Designing an antibody against Rickettsia prowazekii glutaredoxin 1

The most distinctive residue of this site was a tyrosine, lodged between the two cysteines of the classic glutaredoxin redox motif. It belonged to our target, glutaredoxin 1 from Rickettsia prowazekii, and the binder was an antibody Fv. Every structure here was modelled, and every verdict on binding came from a prediction, not a measurement.

The target: MNKSILHTIIIYTLASCPYCIKAKALLDKKNVIYEEIEVSNLTQEEKEKFIKKSGGKSTVPQIFIDNMHVGGCDDLFNLEKEGRLDKLLEHQPKN

The starting antibody: VH: QVQLVQSGAEVKKPGASVKVSCKAFGYTFTDGFIHWVRQAPGQGLEWVGWIFPYTGKTNYAQKFQGRVTMTRDTSISTAYMELSRLRSDDTAVYYCARQDLETMFFLIWGQGTMVTVSS VL: DIQMTQSPSSVSASVGDRVTIACRASESIEDMLNWYQQRPGKAPQLLIYAATNLESGVPSRFSGSGSGTDFTLTINSLQPEDFATYYCQQAHIFPFTFGGGTKLEIK

Structure prediction before any mutation:
Amino acid sequence: MNKSILHTIIIYTLASCPYCIKAKALLDKKNVIYEEIEVSNLTQEEKEKFIKKSGGKSTVPQIFIDNMHVGGCDDLFNLEKEGRLDKLLEHQPKN
Amino acid sequence: QVQLVQSGAEVKKPGASVKVSCKAFGYTFTDGFIHWVRQAPGQGLEWVGWIFPYTGKTNYAQKFQGRVTMTRDTSISTAYMELSRLRSDDTAVYYCARQDLETMFFLIWGQGTMVTVSS
Amino acid sequence: DIQMTQSPSSVSASVGDRVTIACRASESIEDMLNWYQQRPGKAPQLLIYAATNLESGVPSRFSGSGSGTDFTLTINSLQPEDFATYYCQQAHIFPFTFGGGTKLEIK
């Protein structure tokens, strides 16, 4: 019997953003699969929804694990430093 | 201790290619980024791009897009930068520099590789 | 691309002097500015990161200040070993860019 539950990681980025590259590098080292959404490709309506989902923040990166807003690059690295990131990622699909 | 050791000086003719190596010692090669920065004689510093050795992903400054290729061999902890279709204004010292995953600066630099392009 | 403008391009000073070097970004880089020292024939070495943070092992006579577009590096009580070229570098947006450098010469 295969699980039908889909676990997701979504990261909102800009290609020119070094913090976005840094956040993605951490996720890559965890061997997890994530969806990247380039904010410059969003319509105005989609940007407004992104900001609302992000607690009013318009900056990148913004990271969501199973629809929970983790925050930005510093928030992701703080979870790693605290030893909490692996547990949040434990059910994610791996490369 | 932690260091980056680069290949030796190269003399090339215009139109040729050069491949510079950068071997990492004293740290886990895949735990950070390798950047390439060049410096023409008597001039300032110019960023060329980065490679992330864990994945092999790269990012190049637009000026070098189409002429530069950055690669790595994780089994020997070595990064490479290849620059093709060399011109005389590519004459420079080429540095590799490490950015640790948690930082936004270049703490560890290689000693530099002089590449001279002359006819 | 963010242009980084350093001034002066060179400065002559005596041991014991206080020296300031300015760096201006063409648009806001917040606090994402690094300072490097380069001695003749050597690779650059990090002095200050994120505008104000002194790297471990760097003498306390070095300090950085500024945010947004205007930044300074200050050397209090200049020493003979401080003869070098100094570069600012923004880490806010790719491509990373450097200032043109300031050559510090001892009078």

H: and L: mark the antibody's heavy and light chains, and target residues carry no prefix. Numbering is sequential along each chain and follows no antibody scheme.

At the outset, the light chain covered the stretch from S16 to Y19, while the heavy chain lay along the helix from P18 to K29 and reached F77. Each step applied mutations to the incumbent, the best design so far.

Step 1. With H:E102S/H:M104L/L:F94Y, computed binding went up, and this design became the incumbent. In CDR-H3, serine shed a negative charge but kept the backbone hydrogen bond to K22 and the contact with F77. Leucine covered P18 and Y19, as methionine had, and also reached K22. In CDR-L3, tyrosine preserved the backbone bond with S16 but lost C17. No single mutation could claim the credit.

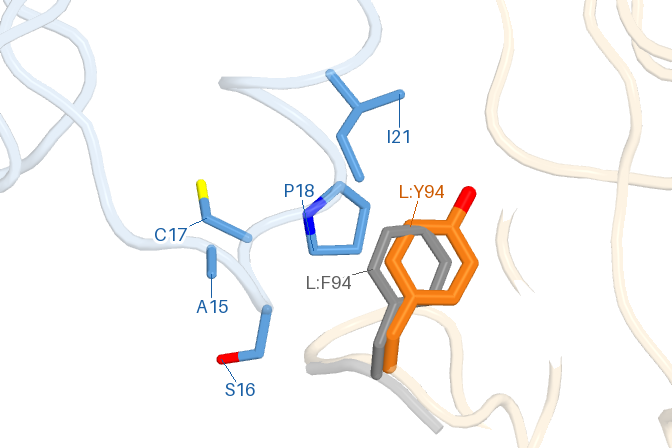
L:F94Y is shown beside S16, C17, P18 and I21, with the old side chain gray, the new one orange and target residues blue. Dashes in these pictures mark polar contacts in a single prediction; the description keeps to bonds found in a majority of the models.

Step 2. H:D31Y/H:F52I/H:Y54S/L:F96I came out far behind in the prediction and was discarded. In the incumbent, H:D31 formed a salt bridge with K29, the rings of H:F52 and H:Y54 lay against that same lysine, and L:F96 met P18. The variant could not be placed reliably, perhaps because the charge pair and those aromatic surfaces disappeared together.

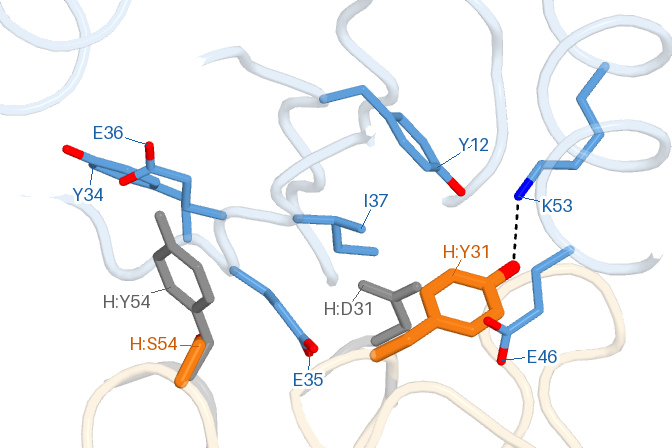
H:Y54S and H:D31Y appear with Y34, E35 and E36, the old binder laid onto the new pose.

Step 3. H:Y54H/H:L101I/L:A91V was a poorer predicted binder, so the incumbent stayed. Histidine in CDR-H2 kept tyrosine's contacts and added a hydrogen bond to the D28 backbone. Isoleucine, which branches nearer the main chain than leucine, held A25, L26 and F77 but lost K29. Valine only grazed P18, like alanine. With contacts also gained at Y34 and C17, the structure offered no clear explanation.

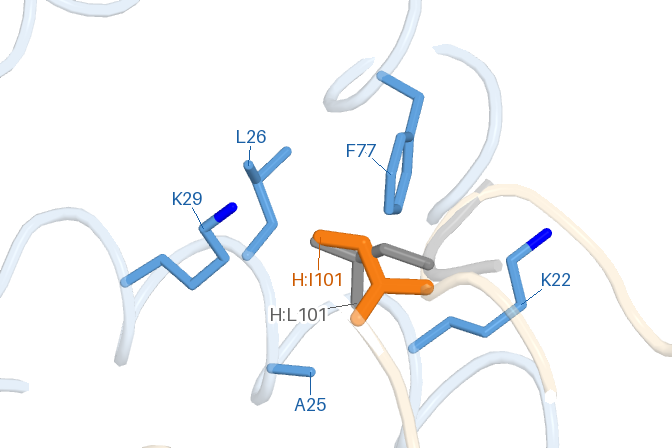
H:L101I is shown among K22, A25, L26, K29 and F77.

Step 4. The predicted effect of H:Y54F/H:Q99N/L:M32D was negative, and the set was dropped. Removing the tyrosine hydroxyl cost the hydrogen bond to N31, and shortening H:Q99 ended its faint contact with K22. In CDR-L1, aspartate stayed against Y19 and added a hydrogen bond to it. The heavy-chain losses may have outweighed that addition.

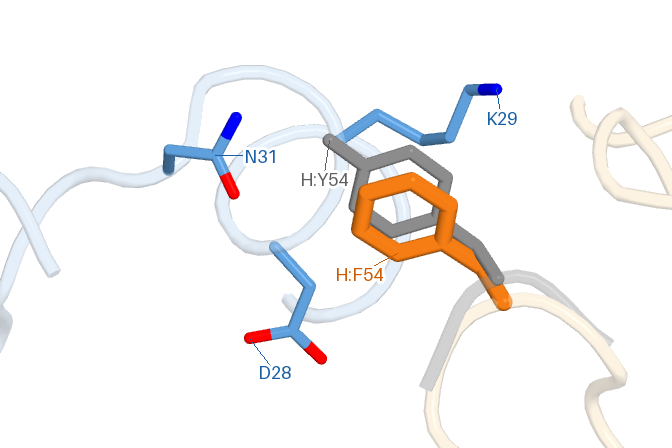
H:Y54F is shown with D28, K29 and N31.

Step 5. H:L101I/L:E30R/L:M32D/L:A91V came out ahead in the prediction and became the incumbent. L:D32 again hydrogen-bonded to Y19, and L:R30 brushed that tyrosine, where glutamate had made no stable contact. H:I101 gave up K29, and L:V91 stayed marginal at P18. Since those last two mutations had also appeared in step 3, the CDR-L1 pair seemed the likelier source of the gain.

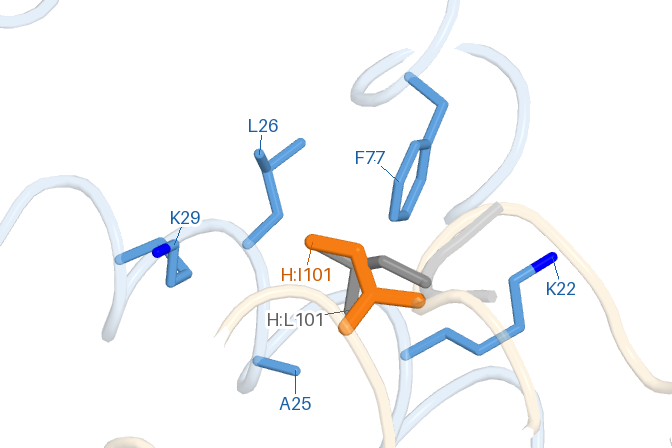
H:L101I appears against K22, A25, L26, K29 and F77.

Step 6. Computed binding went down sharply with H:I101L/H:S102D/L:R30E/L:D32E, and none was kept. The contacts hardly changed: H:D102 retained the backbone bond to K22, L:E32 still bonded to Y19, and the arginine's slight contact with Y19 vanished. Charge was a plausible cause, since two new carboxylates had arrived, one beside hydrophobic F77, where giving up water would be costly.

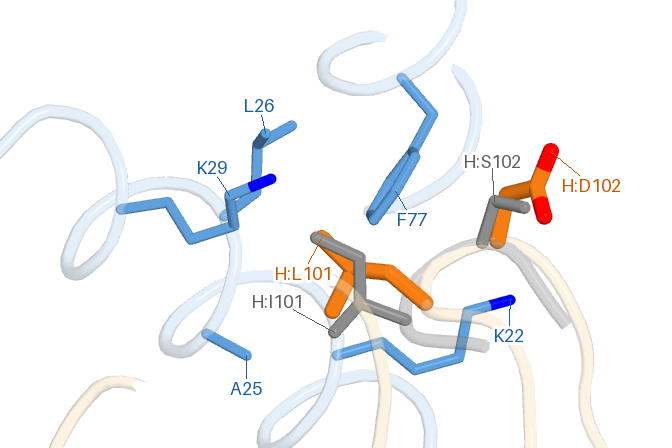
H:I101L and H:S102D are shown with K22, A25, L26 and F77.

Step 7. H:I101L/H:L104M/L:Y94F left computed binding about level, and the incumbent stood. All three restored starting residues, and each kept the contacts of the residue it replaced. The bond from L:F94 to S16 ran between backbones, so it needed no hydroxyl. These positions apparently accepted close hydrophobic relatives, which hinted that H:E102S had mattered in step 1.

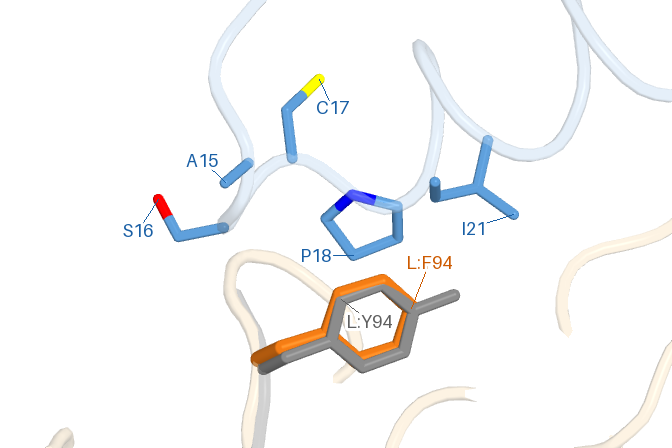
L:Y94F is shown beside A15, S16, C17, P18 and I21.

Step 8. The predicted effect of H:Y54F/H:I101L/L:R30S/L:I93M was roughly neutral, so nothing was carried forward. Phenylalanine lost the N31 bond and serine lost touch with Y19, while methionine settled more fully against S16 and leucine matched isoleucine's contacts. Either small gains and losses cancelled, or neither the N31 bond nor the arginine contributed much.

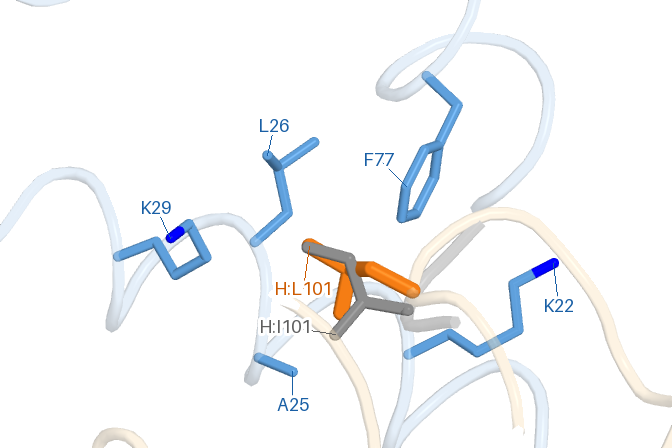
H:I101L appears among K22, A25, L26, K29 and F77.

Step 9. H:F33M/H:F52M/L:D32W/L:H92M gave a far poorer predicted binder and was set aside. The two phenylalanines had covered I21, A25 and K29, L:D32 had bonded to Y19, and L:H92 had skirted S16 and P18. No trustworthy arrangement emerged for the variant. Flexible methionines may have replaced flat rings badly, or tryptophan may have crowded Y19.

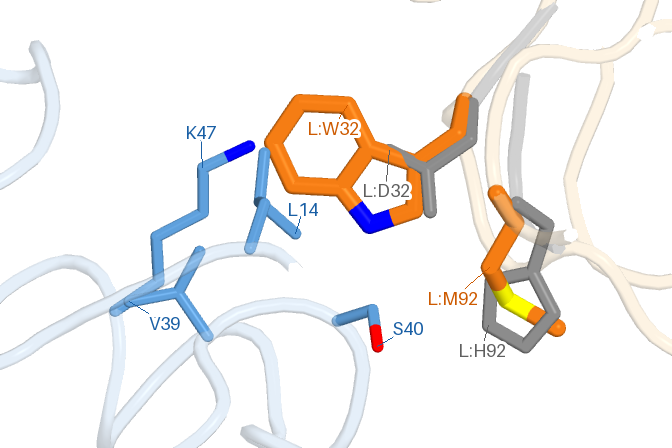
L:D32W and L:H92M appear with L14, V39, S40 and K47, the old binder overlaid on the new pose.

Step 10. H:Y54F/H:Q99N/L:R30S/L:I93S fell far behind in the prediction, leaving the incumbent in place. The modelled complex was too uncertain to read. Because H:Y54F and L:R30S had been tolerated in step 8, suspicion fell on L:I93S and on H:Q99N, also present in step 4. Yet L:I93 had only skimmed S16 and P18, and H:Q99 only K22, so contacts did not explain so large a loss.

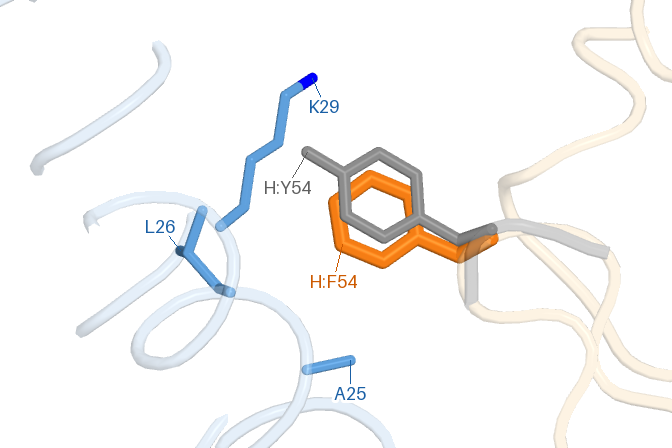
H:Y54F is shown with A25, L26 and K29, the old binder superimposed on the new pose.

Step 11. With H:T30Q/H:W50D/H:S102F/L:I93Y, computed binding went down, and the incumbent remained. Glutamine lost threonine's hydrogen bond to K29, and aspartate abandoned the tryptophan's contact with I21. H:F102 reached beyond F77 to E80 and K81, while L:Y93 stayed peripheral. The extra surface at the edge probably could not repay the loss of a large ring over a hydrophobic residue and a bond to the lysine.

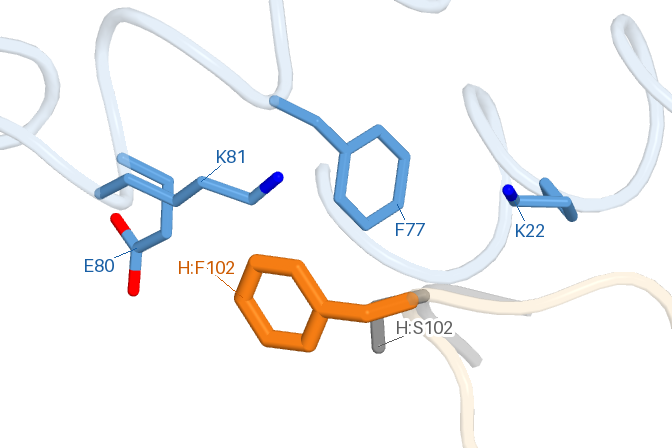
H:S102F is shown with K22, F77, E80 and K81.

Step 12. H:Y54H/L:F96W came out about even in the prediction and was not adopted. Histidine kept the N31 bond and again reached the D28 backbone, while tryptophan rested on P18 as phenylalanine had. Further hydrogen bonds appeared from H:T30 to K29 and from H:K57 to Y34. They brought no net benefit, perhaps because exposed polar groups bond nearly as well with water.

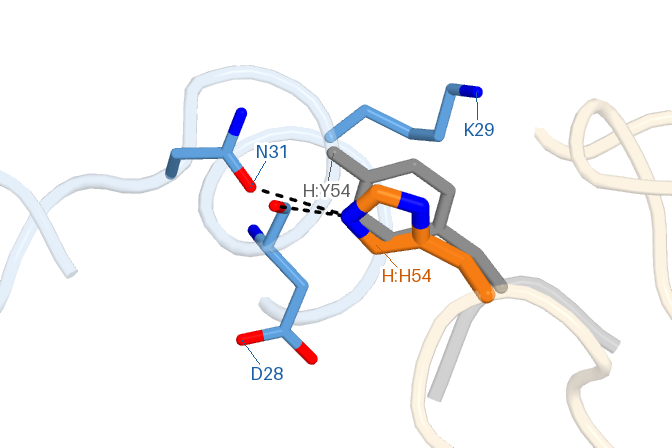
H:Y54H appears beside D28, K29 and N31.

Step 13. The predicted effect of H:Y54N/H:T55N/L:R30V was negative, and the incumbent held. H:N55 gained a hydrogen bond to D28, but H:N54 scarcely reached D28 and K29, which the tyrosine had covered. H:F52 also lost K29, H:K57 lost its salt bridge with D28, and L:V30 fell short of Y19. A ring at H:54 may therefore have helped seat the whole CDR-H2 loop.

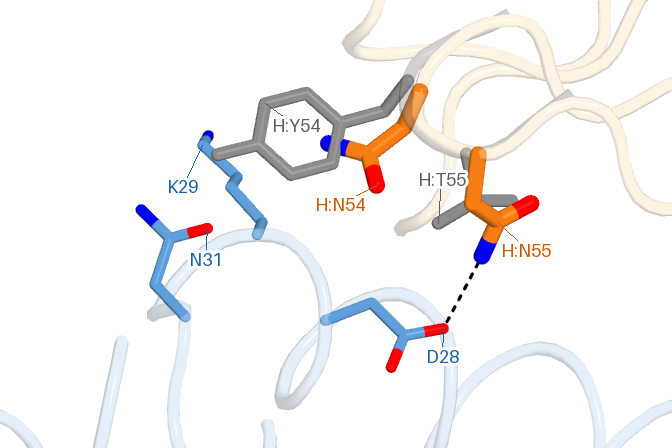
H:Y54N and H:T55N are shown with D28, K29 and N31.

Step 14. H:T30R/H:W50Y made a poorer predicted binder and was dropped. Arginine lost threonine's hydrogen bond to K29 and put a positive charge near that lysine. K29 also parted from H:F52, though it gained contacts with H:Y54 and H:I101. H:Y50 still met I21, but with a smaller ring. Either mutation could have been responsible, and step 11 had altered the same two positions.

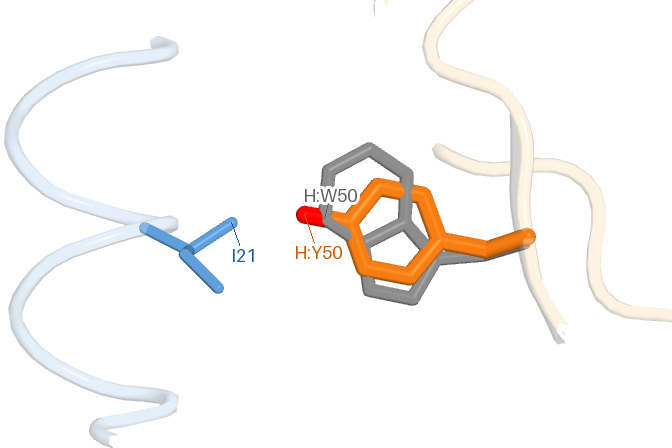
H:W50Y is shown next to I21.

Step 15. Computed binding went up slightly with H:Y54H/H:L107D, which became the incumbent. Histidine stayed against D28 and K29, trading the N31 bond for one to the D28 backbone, and H:T30 added a backbone bond to K29. In CDR-H3, neither residue at H:107 made stable contact with the target. Given histidine's showing in steps 3 and 12, an indirect contribution from the aspartate remained possible.

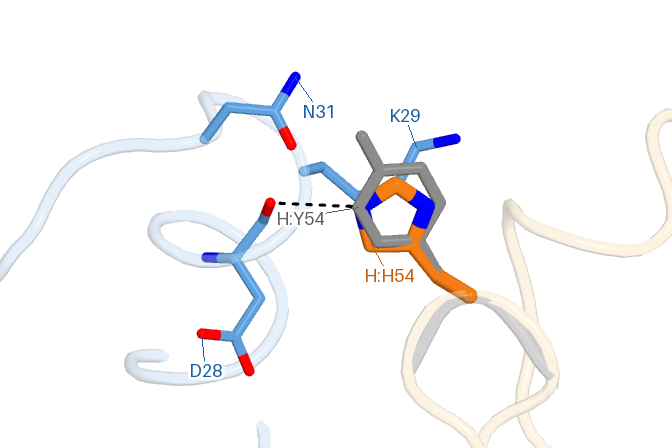
H:Y54H is shown alongside D28, K29 and N31.

Step 16. H:F52N/L:D32I/L:Y94D had a strongly negative predicted effect and was discarded. The variant found no dependable position on the target. Its mutations removed the ring over A25 and K29, the hydrogen-bond partner of Y19, and the ring spanning S16, C17, P18 and I21. A small, charged aspartate seemed especially ill suited to that last, largely nonpolar patch, although it was never tested alone.

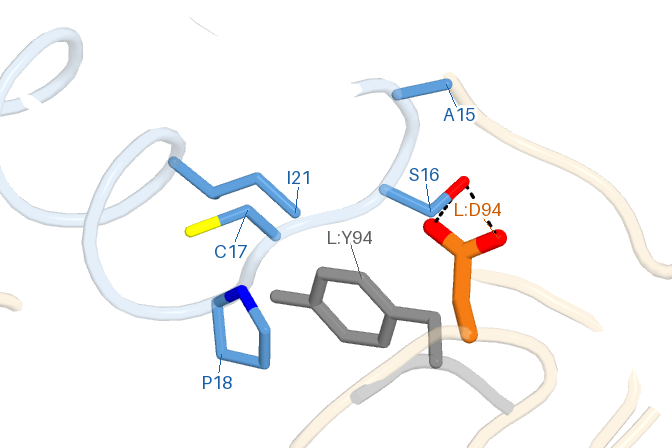
L:Y94D appears with S16, C17, P18 and I21, the old binder laid onto the new pose.

Step 17. H:I101Y/H:S102Q/L:F96V was about as good a predicted binder as the incumbent, which stayed. Tyrosine kept A25, L26 and F77 and extended to K29, while glutamine preserved the backbone bond to K22. The shorter valine no longer reached P18, and H:K57 lost its salt bridge with D28. The larger ring may have offset those losses, or they may have mattered little.

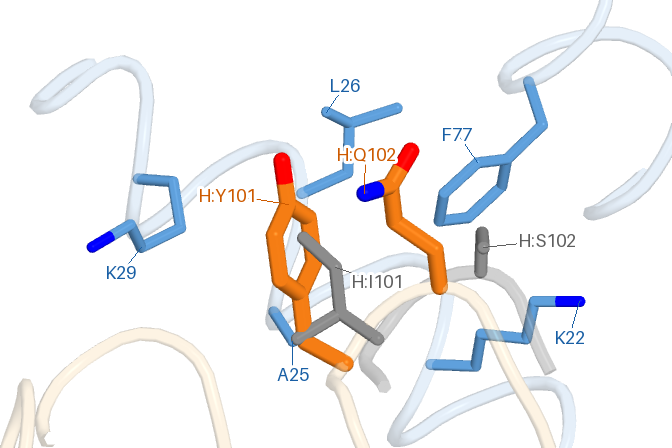
H:I101Y and H:S102Q are shown among K22, A25, L26, K29 and F77.

The best design overall came from step 15 and was a far better predicted binder than the start. It carried H:Y54H/H:L101I/H:E102S/H:M104L/H:L107D and L:E30R/L:M32D/L:A91V/L:F94Y, and its interface was modelled with confidence.

Its sequence: VH: QVQLVQSGAEVKKPGASVKVSCKAFGYTFTDGFIHWVRQAPGQGLEWVGWIFPHTGKTNYAQKFQGRVTMTRDTSISTAYMELSRLRSDDTAVYYCARQDISTLFFDIWGQGTMVTVSS VL: DIQMTQSPSSVSASVGDRVTIACRASESIRDDLNWYQQRPGKAPQLLIYAATNLESGVPSRFSGSGSGTDFTLTINSLQPEDFATYYCQQVHIYPFTFGGGTKLEIK

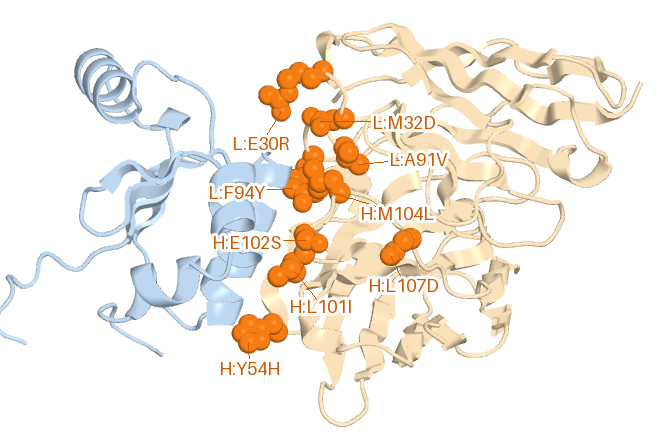
The whole final complex is shown with the target pale blue, the binder pale orange and the side chains that differ from the start as orange spheres.

So what did this target want? Mutations always came in groups, so each preference remained an inference. Along the helix, the predictions favored aromatic side chains at H:F33, H:W50 and H:F52, covering I21, A25 and K29. Around D28 and K29 they favored a ring at H:54, with H:T30 and H:D31 as polar partners for the lysine. In CDR-H3, they accepted isoleucine, leucine or tyrosine at H:101 against L26 and F77, and leucine or methionine at H:104 over P18 and Y19, and they preferred an uncharged residue at H:102.

At the redox motif, the predictions favored an aromatic ring at L:94 and, in suitable company, aspartate at L:32 to bond with Y19. They argued against acids at H:102 and L:30, against shortening H:Q99, and above all against exchanging several of the rings facing the helix for small or flexible side chains.